Researcher: The target is an N-acyl amino acid synthase FeeM catalytic core domain-containing protein from Comamonadaceae.

Target sequence: MEFRNNTLRAGFPAPWSMGDTPWQGPDELSATVLSSAADRRLVTHLRQQADVQTEYEVDPGMAALEDVKDDLGVVLAIMRGAEPIGTIRFIPAGHGVTLTERFWSHASAGTVLVGADSWEVGRLIMAPEHRNAELLPRCMTLAFLELLQNAEVQHLHASCHMRMTRLFRRFGFKIHTTCTTGTGKDCALIHGEVNAVAAALKVASPGMVPAQRQMLHA

Starting minibinder: SLIEEINELAEKLKELIEYDPAEARKIVENFDLEKYEDDEDIDVAIWDIVILENKIKKAEIEKKRRQ

Backbone model:
């Protein structure tokens, strides 16, 4: 007879879940995994807006790794109905392809540690007409939940312009270290521990009791 | 609204970015985000400005490469 492994067994926590965060938009939002190069053509027009100049300045070899990063990582389209309105990429550490491993470990004098279940976030793009304060947190929550369905995550890292760090603090990220590039740009490596990100996005963690879930929405 | 002002700024600069990106950069640098520090959209506005600055930098690099 078949073995049903449809839920958590004894000793495993409940899966991550969305809290009761209201969405007030007219259309359904979702996240879709783009598994192949053909699937990823759905978001080519969005990805053309990516700022890659600073990344390639600090590590010129990164340009040759884009396809490898797409294949190793989890690439999402954020959908509003049938329309792709955003995209994001999550790349697992441990393969030497993340900017965190290739650049920040040097620039931080070894204070940046990546291990099992460390992921790098990048290529976050929202179409201009969908970049707003109500929609963005919802889209980030959907992306985060979709990653958690596909991976074990303990740590998230991202590289960003210093001015973007205040936005990502709202999503549970903190500045780990900073640098000024050779052309004078101020950049940060930001870090989000998975439970801190979940709390900021109002995602219920495994094992959260009902009273704690109510506090997410207070 | 703040987002409408930034969208108007980006539209006004669309052609200027192509042929005089250094002047476009001066205009963007003069946009005073600090007076909107308490606006509910300030973080998205900062993101829009960073994207605009990145477009300008890309155009500056491309113009230099053609020289």

Every structure and binding outcome here is predicted, with nothing measured.

The first trial is p.Val44Glu + p.Glu53Asp + p.Lys57Tyr, in the binder's third helix. Val44 rests against target Arg131 and Asn132, Glu53 pairs with target Arg163, and Lys57 grazes target Thr183 and Lys185. Would this variant bind less well than the starting design?

Modeller: Yes, it is predicted to bind far less well, with no reliable pose. Putting a charge where valine packs may be costly, but the three effects cannot be separated. The start remains the working design.

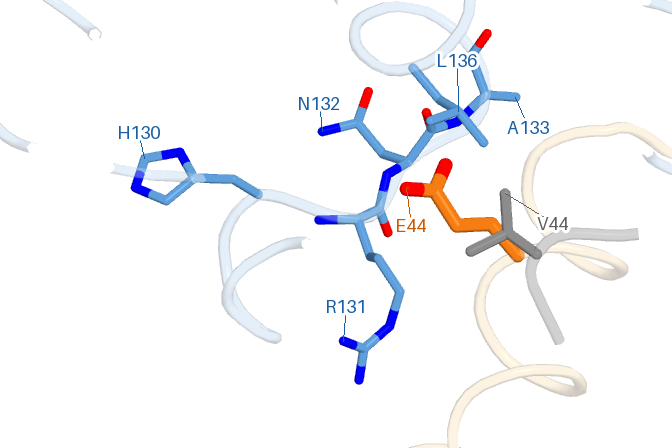
The p.Val44Glu site near target Arg131 and Asn132, overlaid on the earlier pose, with the old side chain gray, the new orange and target residues blue. Dashes in these pictures mark polar contacts in a single prediction; the text counts only contacts that most of the models share.

Researcher: Binder Asp48 forms a salt bridge with target Arg131. Would p.Asp48Lys strengthen the grip?

Modeller: No, the predicted grip weakens sharply, and no clear placement emerges. A long, positive lysine probably repels the arginine that aspartate attracted.

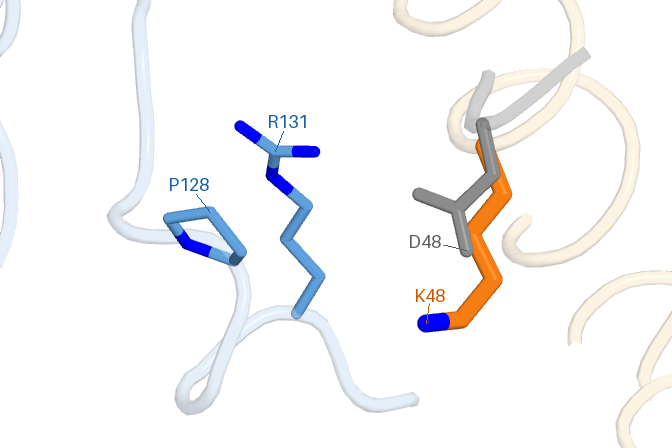
The p.Asp48Lys site with target Pro128 and Arg131.

Researcher: Ile61, late in the third helix, leans on target Gln53. Characterise the effect of p.Ile61Val.

Modeller: Neutral: predicted binding is about the same. The shorter valine has no lasting target contact, while binder Val44 picks up target Ala133. The Gln53 contact seems dispensable, and the working design stands.

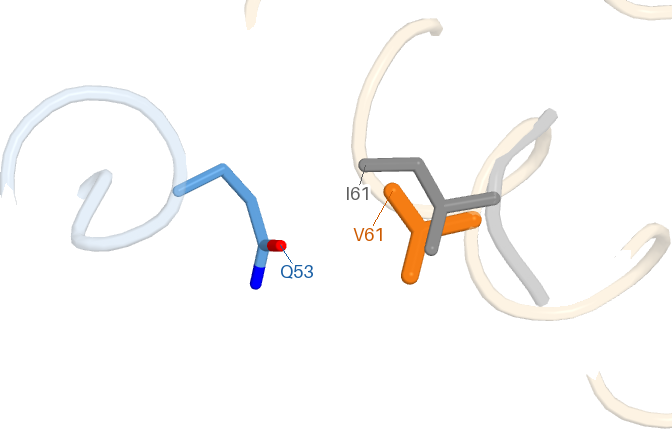
The p.Ile61Val site with target Gln53.

Researcher: Loop residue Leu33 brushes target Arg163, Ile42 brushes target Arg166, and Asn54 packs against and hydrogen-bonds to target Asp51. Would p.Leu33Tyr + p.Ile42Asp + p.Asn54Val bind less well?

Modeller: No, about as well in the prediction. Tyr33 packs against Arg163, Asp42 still only skims Arg166, and Val54 keeps the packing but loses the hydrogen bond. Binder Asp38 and Glu40 also engage target Arg170. Gains and losses may cancel, and none of the mutations is kept.

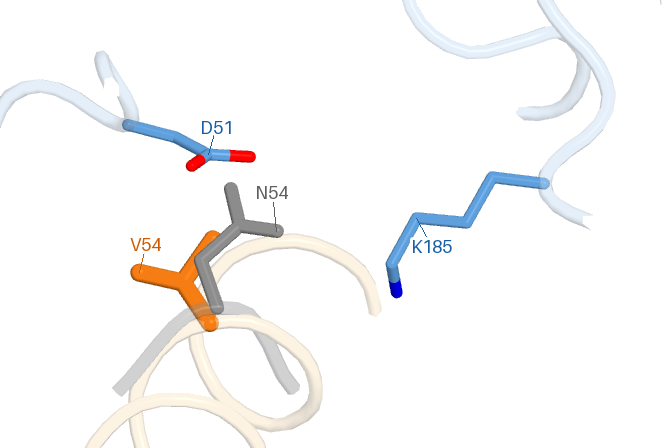
The p.Asn54Val site with target Asp51 and Lys185.

Researcher: Back to binder Glu53 and its salt bridge with target Arg163. Would p.Glu53Pro tighten the hold?

Modeller: No, the modelled hold is weaker, and the pose becomes uncertain. Proline removes the charge and cannot donate a backbone hydrogen bond, so it probably disturbs the helix too.

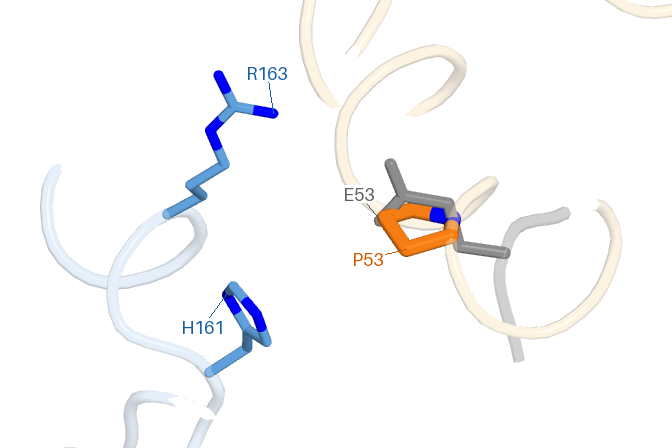
The p.Glu53Pro site with target His161 and Arg163.

Researcher: What effect does p.Asp48Ser have, replacing the aspartate paired with target Arg131?

Modeller: Favourable: predicted binding improves. Ser48 hydrogen-bonds to Arg131, binder Asp41 bonds to the backbone of target Ala133, and binder Trp47 adds packing against target Ile125. A smaller polar side chain may let the helix settle more snugly. This becomes the working design.

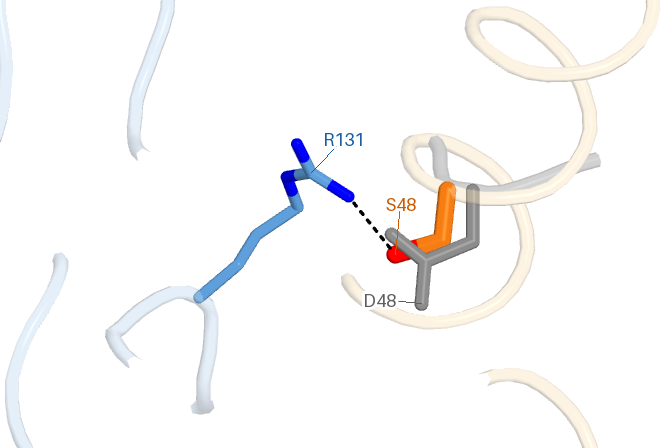
The p.Asp48Ser site with target Arg131.

Researcher: Would p.Ser48Pro, at that serine bonded to target Arg131, bind less well than the working design?

Modeller: Yes, far less well by prediction, without a dependable pose. Proline has no hydroxyl to offer and probably bends the helix right beside Trp47. Serine stays.

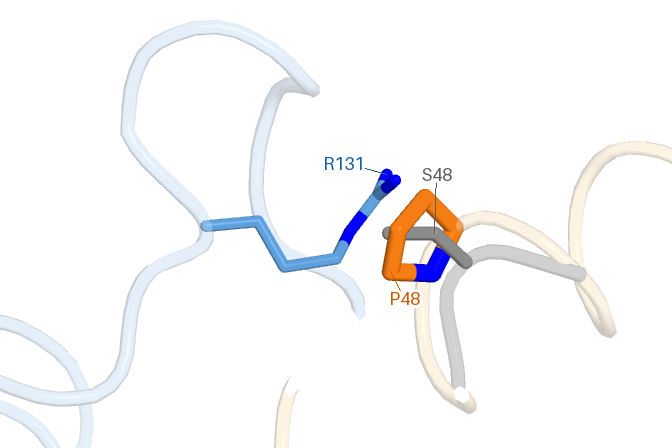
The p.Ser48Pro site with target Arg131, overlaid on the earlier pose.

Researcher: Binder Asp43 packs against target Arg166 and Leu167 and forms salt bridges to Arg166 and Arg170. Ser48 bonds to target Arg131, and Lys57 bonds to target Thr54 near the similarly charged Lys185. Would p.Asp43Val + p.Ser48Tyr + p.Lys57Tyr strengthen the grip?

Modeller: No, the computed grip is much weaker and the placement unresolved. Valine cannot form those salt bridges, and tyrosine may crowd position 48, but no single mutation can be blamed.

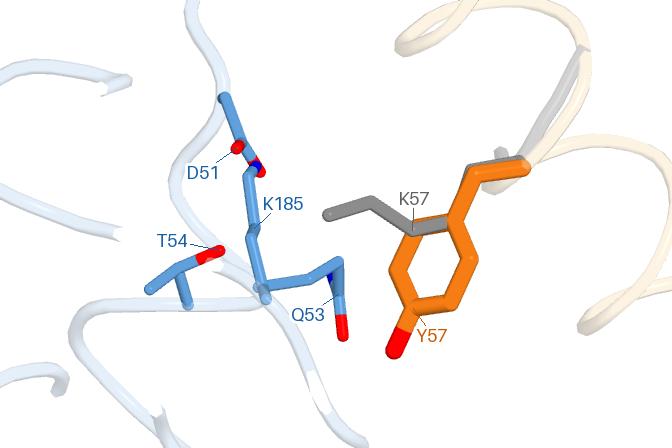
The p.Lys57Tyr site with target Asp51, Gln53, Thr54 and Lys185, overlaid on the earlier pose.

Researcher: Val44 sits against target Arg131 and Asn132, Asn54 against target Asp51, and Lys55 just reaches target Gln49. Characterise p.Val44Glu + p.Asn54Trp + p.Lys55Tyr.

Modeller: Unfavourable: predicted binding suffers heavily, with no trustworthy pose. Glu44 is again suspect, though the bulky aromatic residues could also be responsible. The working design is unchanged.

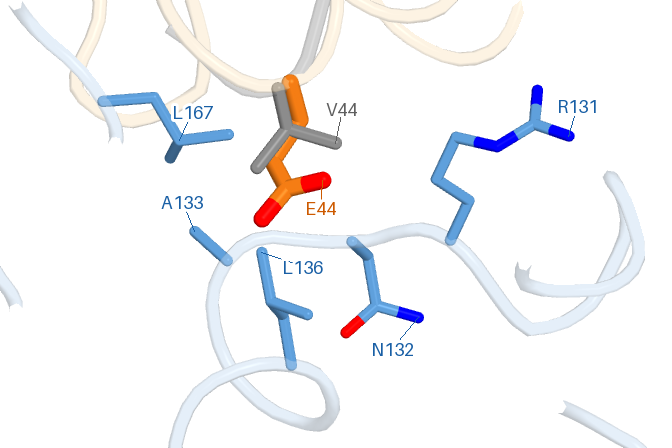
The p.Val44Glu site near target Arg131, Asn132 and Ala133, overlaid on the earlier pose.

Researcher: Ile3, in the binder's first helix, makes glancing contact with target Arg131. Would p.Ile3Leu bind less well?

Modeller: No, it is expected to bind better. Leu3 packs against target Asn132. Leucine branches farther from the backbone and suits helices better, and either property might help. It joins the working design.

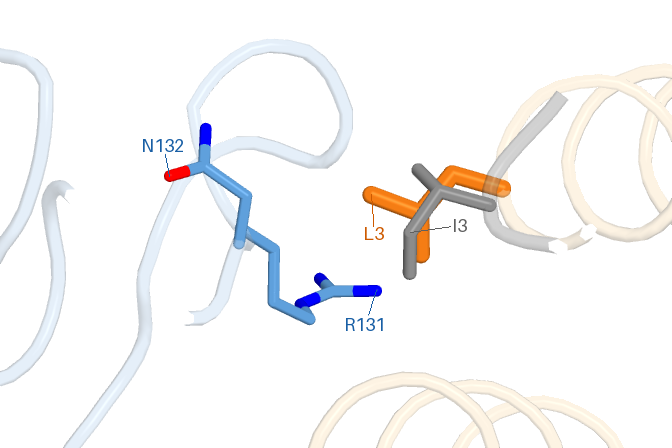
The p.Ile3Leu site with target Arg131 and Asn132.

Researcher: Asn7 in the first helix skims target Pro128. In the third, Val50 lightly touches target Arg163 and Met164, and Lys57 lies near target Lys185. Would p.Asn7Leu + p.Val50Asp + p.Lys57Glu strengthen the grip?

Modeller: Yes, it strengthens predicted binding. Leu7 packs against target Pro128 and Glu129. Asp50 hydrogen-bonds to target His161, packs against Arg163 and Met164, and forms a salt bridge with Arg163. Glu57 pairs with Lys185, turning repulsion into attraction. Better packing and charge matching both plausibly contribute, though their shares are unknown. All three are carried forward.

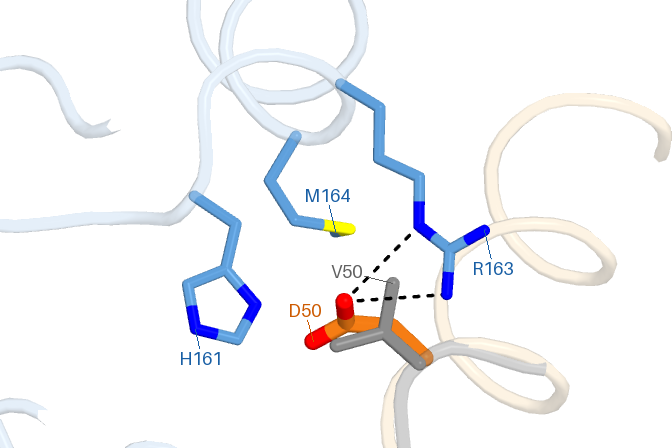
The p.Val50Asp site with target His161, Arg163 and Met164.

Researcher: Ile61 now only grazes target Gln53. How would you characterise p.Ile61Thr?

Modeller: Neutral: modelled binding is essentially unaltered. Like valine, threonine makes no persistent target contact, suggesting this position contributes little. Isoleucine stays.

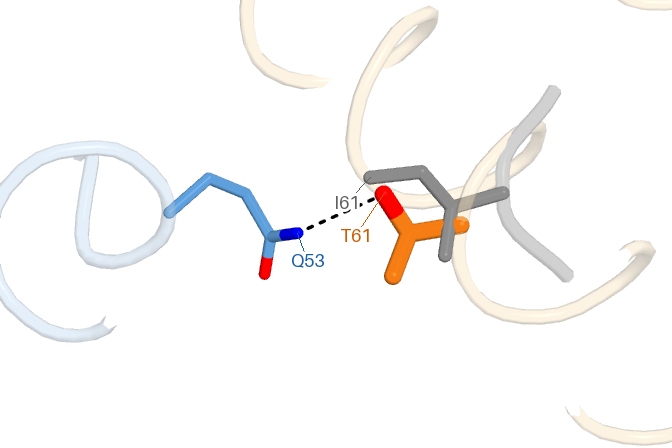
The p.Ile61Thr site with target Gln53.

Researcher: Binder Ile49 is at the fringe of target Arg163. Would p.Ile49Gln bind less well?

Modeller: No, about as well, as predicted. The glutamine hydrogen-bonds to Arg163 and binder Ile46 packs against target Arg166, but binder Glu57 comes near the negative target Asp51. An exposed hydrogen bond may gain little over bonding to water. The mutation is not kept.

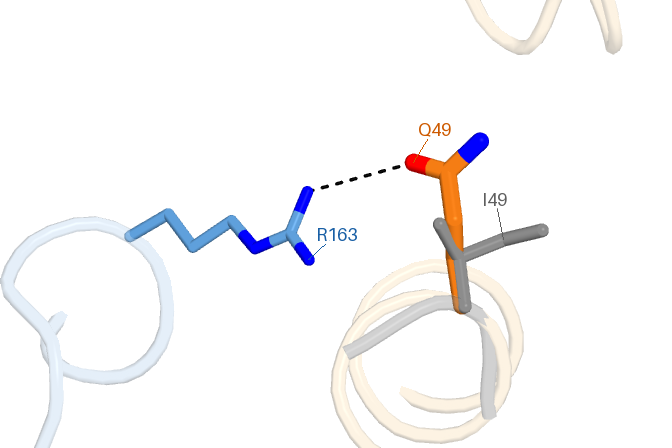
The p.Ile49Gln site with target Arg163.

Researcher: Val44 packs against target Arg131 and Asn132, Ile46 against target Arg163, and Asn54 touches and bonds to target Asp51. Would p.Val44Glu + p.Ile46Glu + p.Asn54Trp improve the hold?

Modeller: No, the predicted hold is far weaker, and the binder sits differently. Glu44 has no stable contact, and Glu46 just brushes target Arg166 and Arg170. Trp54 lies against target Met126, Arg131, Leu136, Met164 and Leu167, the patch Trp47 fills in the working design. Lost nonpolar packing and a competing tryptophan may together favour this poorer arrangement.

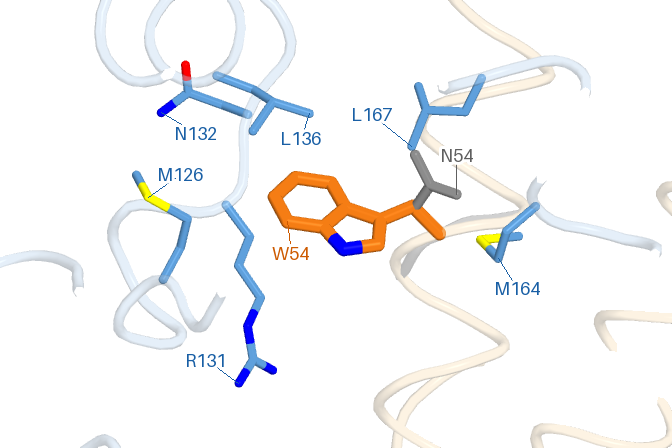
The p.Asn54Trp site with target Met126, Arg131, Leu136, Met164 and Leu167, with the old binder laid onto the new pose.

Researcher: Binder Glu53 still pairs with target Arg163. Characterise p.Glu53Asp on its own.

Modeller: Neutral: computed binding stays about level. The shorter acid keeps the salt bridge, and binder Ile46 gains packing against target Arg166. Either length seems to serve, so this mutation is unlikely to explain the first trial by itself. Glutamate remains.

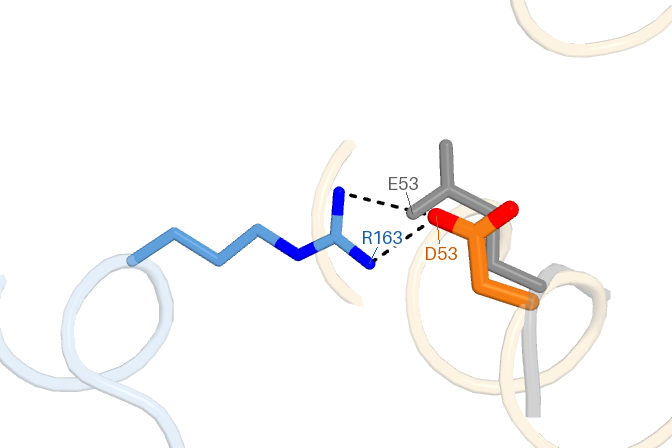
The p.Glu53Asp site with target Arg163.

Researcher: Binder Asp43 bridges to target Arg166 and Arg170 and rests on Leu167. Would p.Asp43Trp bind less well?

Modeller: Yes, far less well in the prediction. Trp43 packs against target Ala133, Leu136, Leu167 and Arg170, and binder Ile51 reaches target Ile125, but the salt bridges are gone and binder Glu57 nears target Asp51. Added packing apparently cannot replace an acid between these arginines. Aspartate stays.

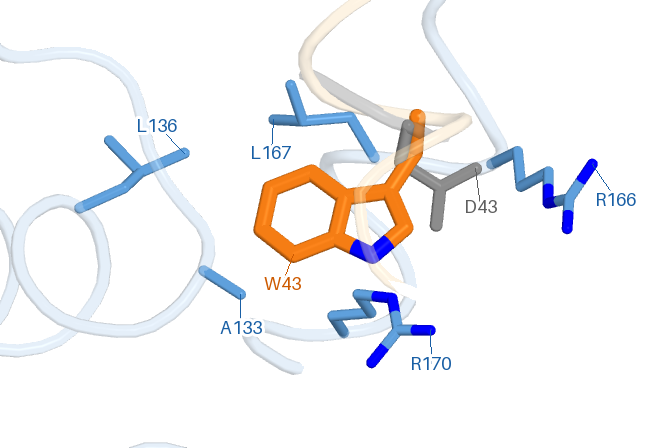
The p.Asp43Trp site with target Ala133, Leu136, Arg166, Leu167 and Arg170.

Researcher: Which design is best overall?

Modeller: The one carrying p.Ile3Leu + p.Asn7Leu + p.Asp48Ser + p.Val50Asp + p.Lys57Glu. It is predicted to bind far better than the start, with a confidently modelled interface.

Final sequence: SLLEEILELAEKLKELIEYDPAEARKIVENFDLEKYEDDEDIDVAIWSIDILENKIEKAEIEKKRRQ

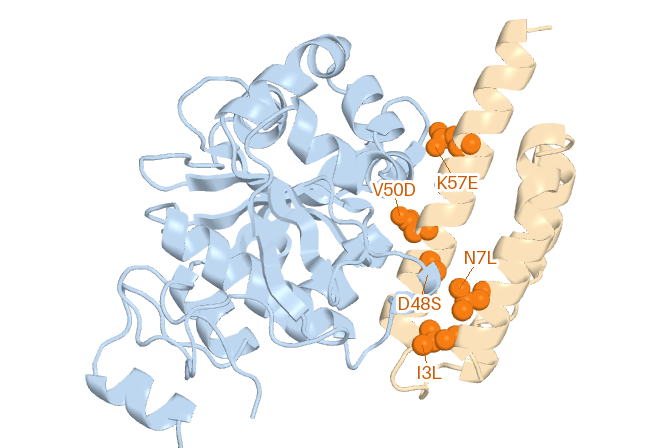
The final complex, with the target pale blue, the binder pale orange and side chains that differ from the start as orange spheres.

Researcher: What does this target want from a binder?

Modeller: The predictions favour a helix with a nonpolar centre and well-placed acids. Binder Trp47, never itself mutated, lies against target Leu124, Ile125, Met126, Arg131, Leu136, Met164 and Leu167. Binder Val44, Ile46, Leu3 and Leu7 supply the surrounding packing.

Acids suit the target's positive residues: binder Asp43 for Arg166 and Arg170, Asp50 and either acid at 53 for Arg163, and Glu57 for Lys185. The support for Asp50, Glu57 and Leu7 comes only from their joint trial. Facing target Arg131, binder position 48 does best with a small, polar serine, while positions 49 and 61 tolerate the changes tried.

The predictions argue against proline at binder positions 48 or 53, lysine at 48, and trading Asp43 for a bulky nonpolar residue. Glutamate at 44, tryptophan at 54 and tyrosine at 57 also deserve caution: each appears only in combinations predicted to bind far worse, though none is tested alone.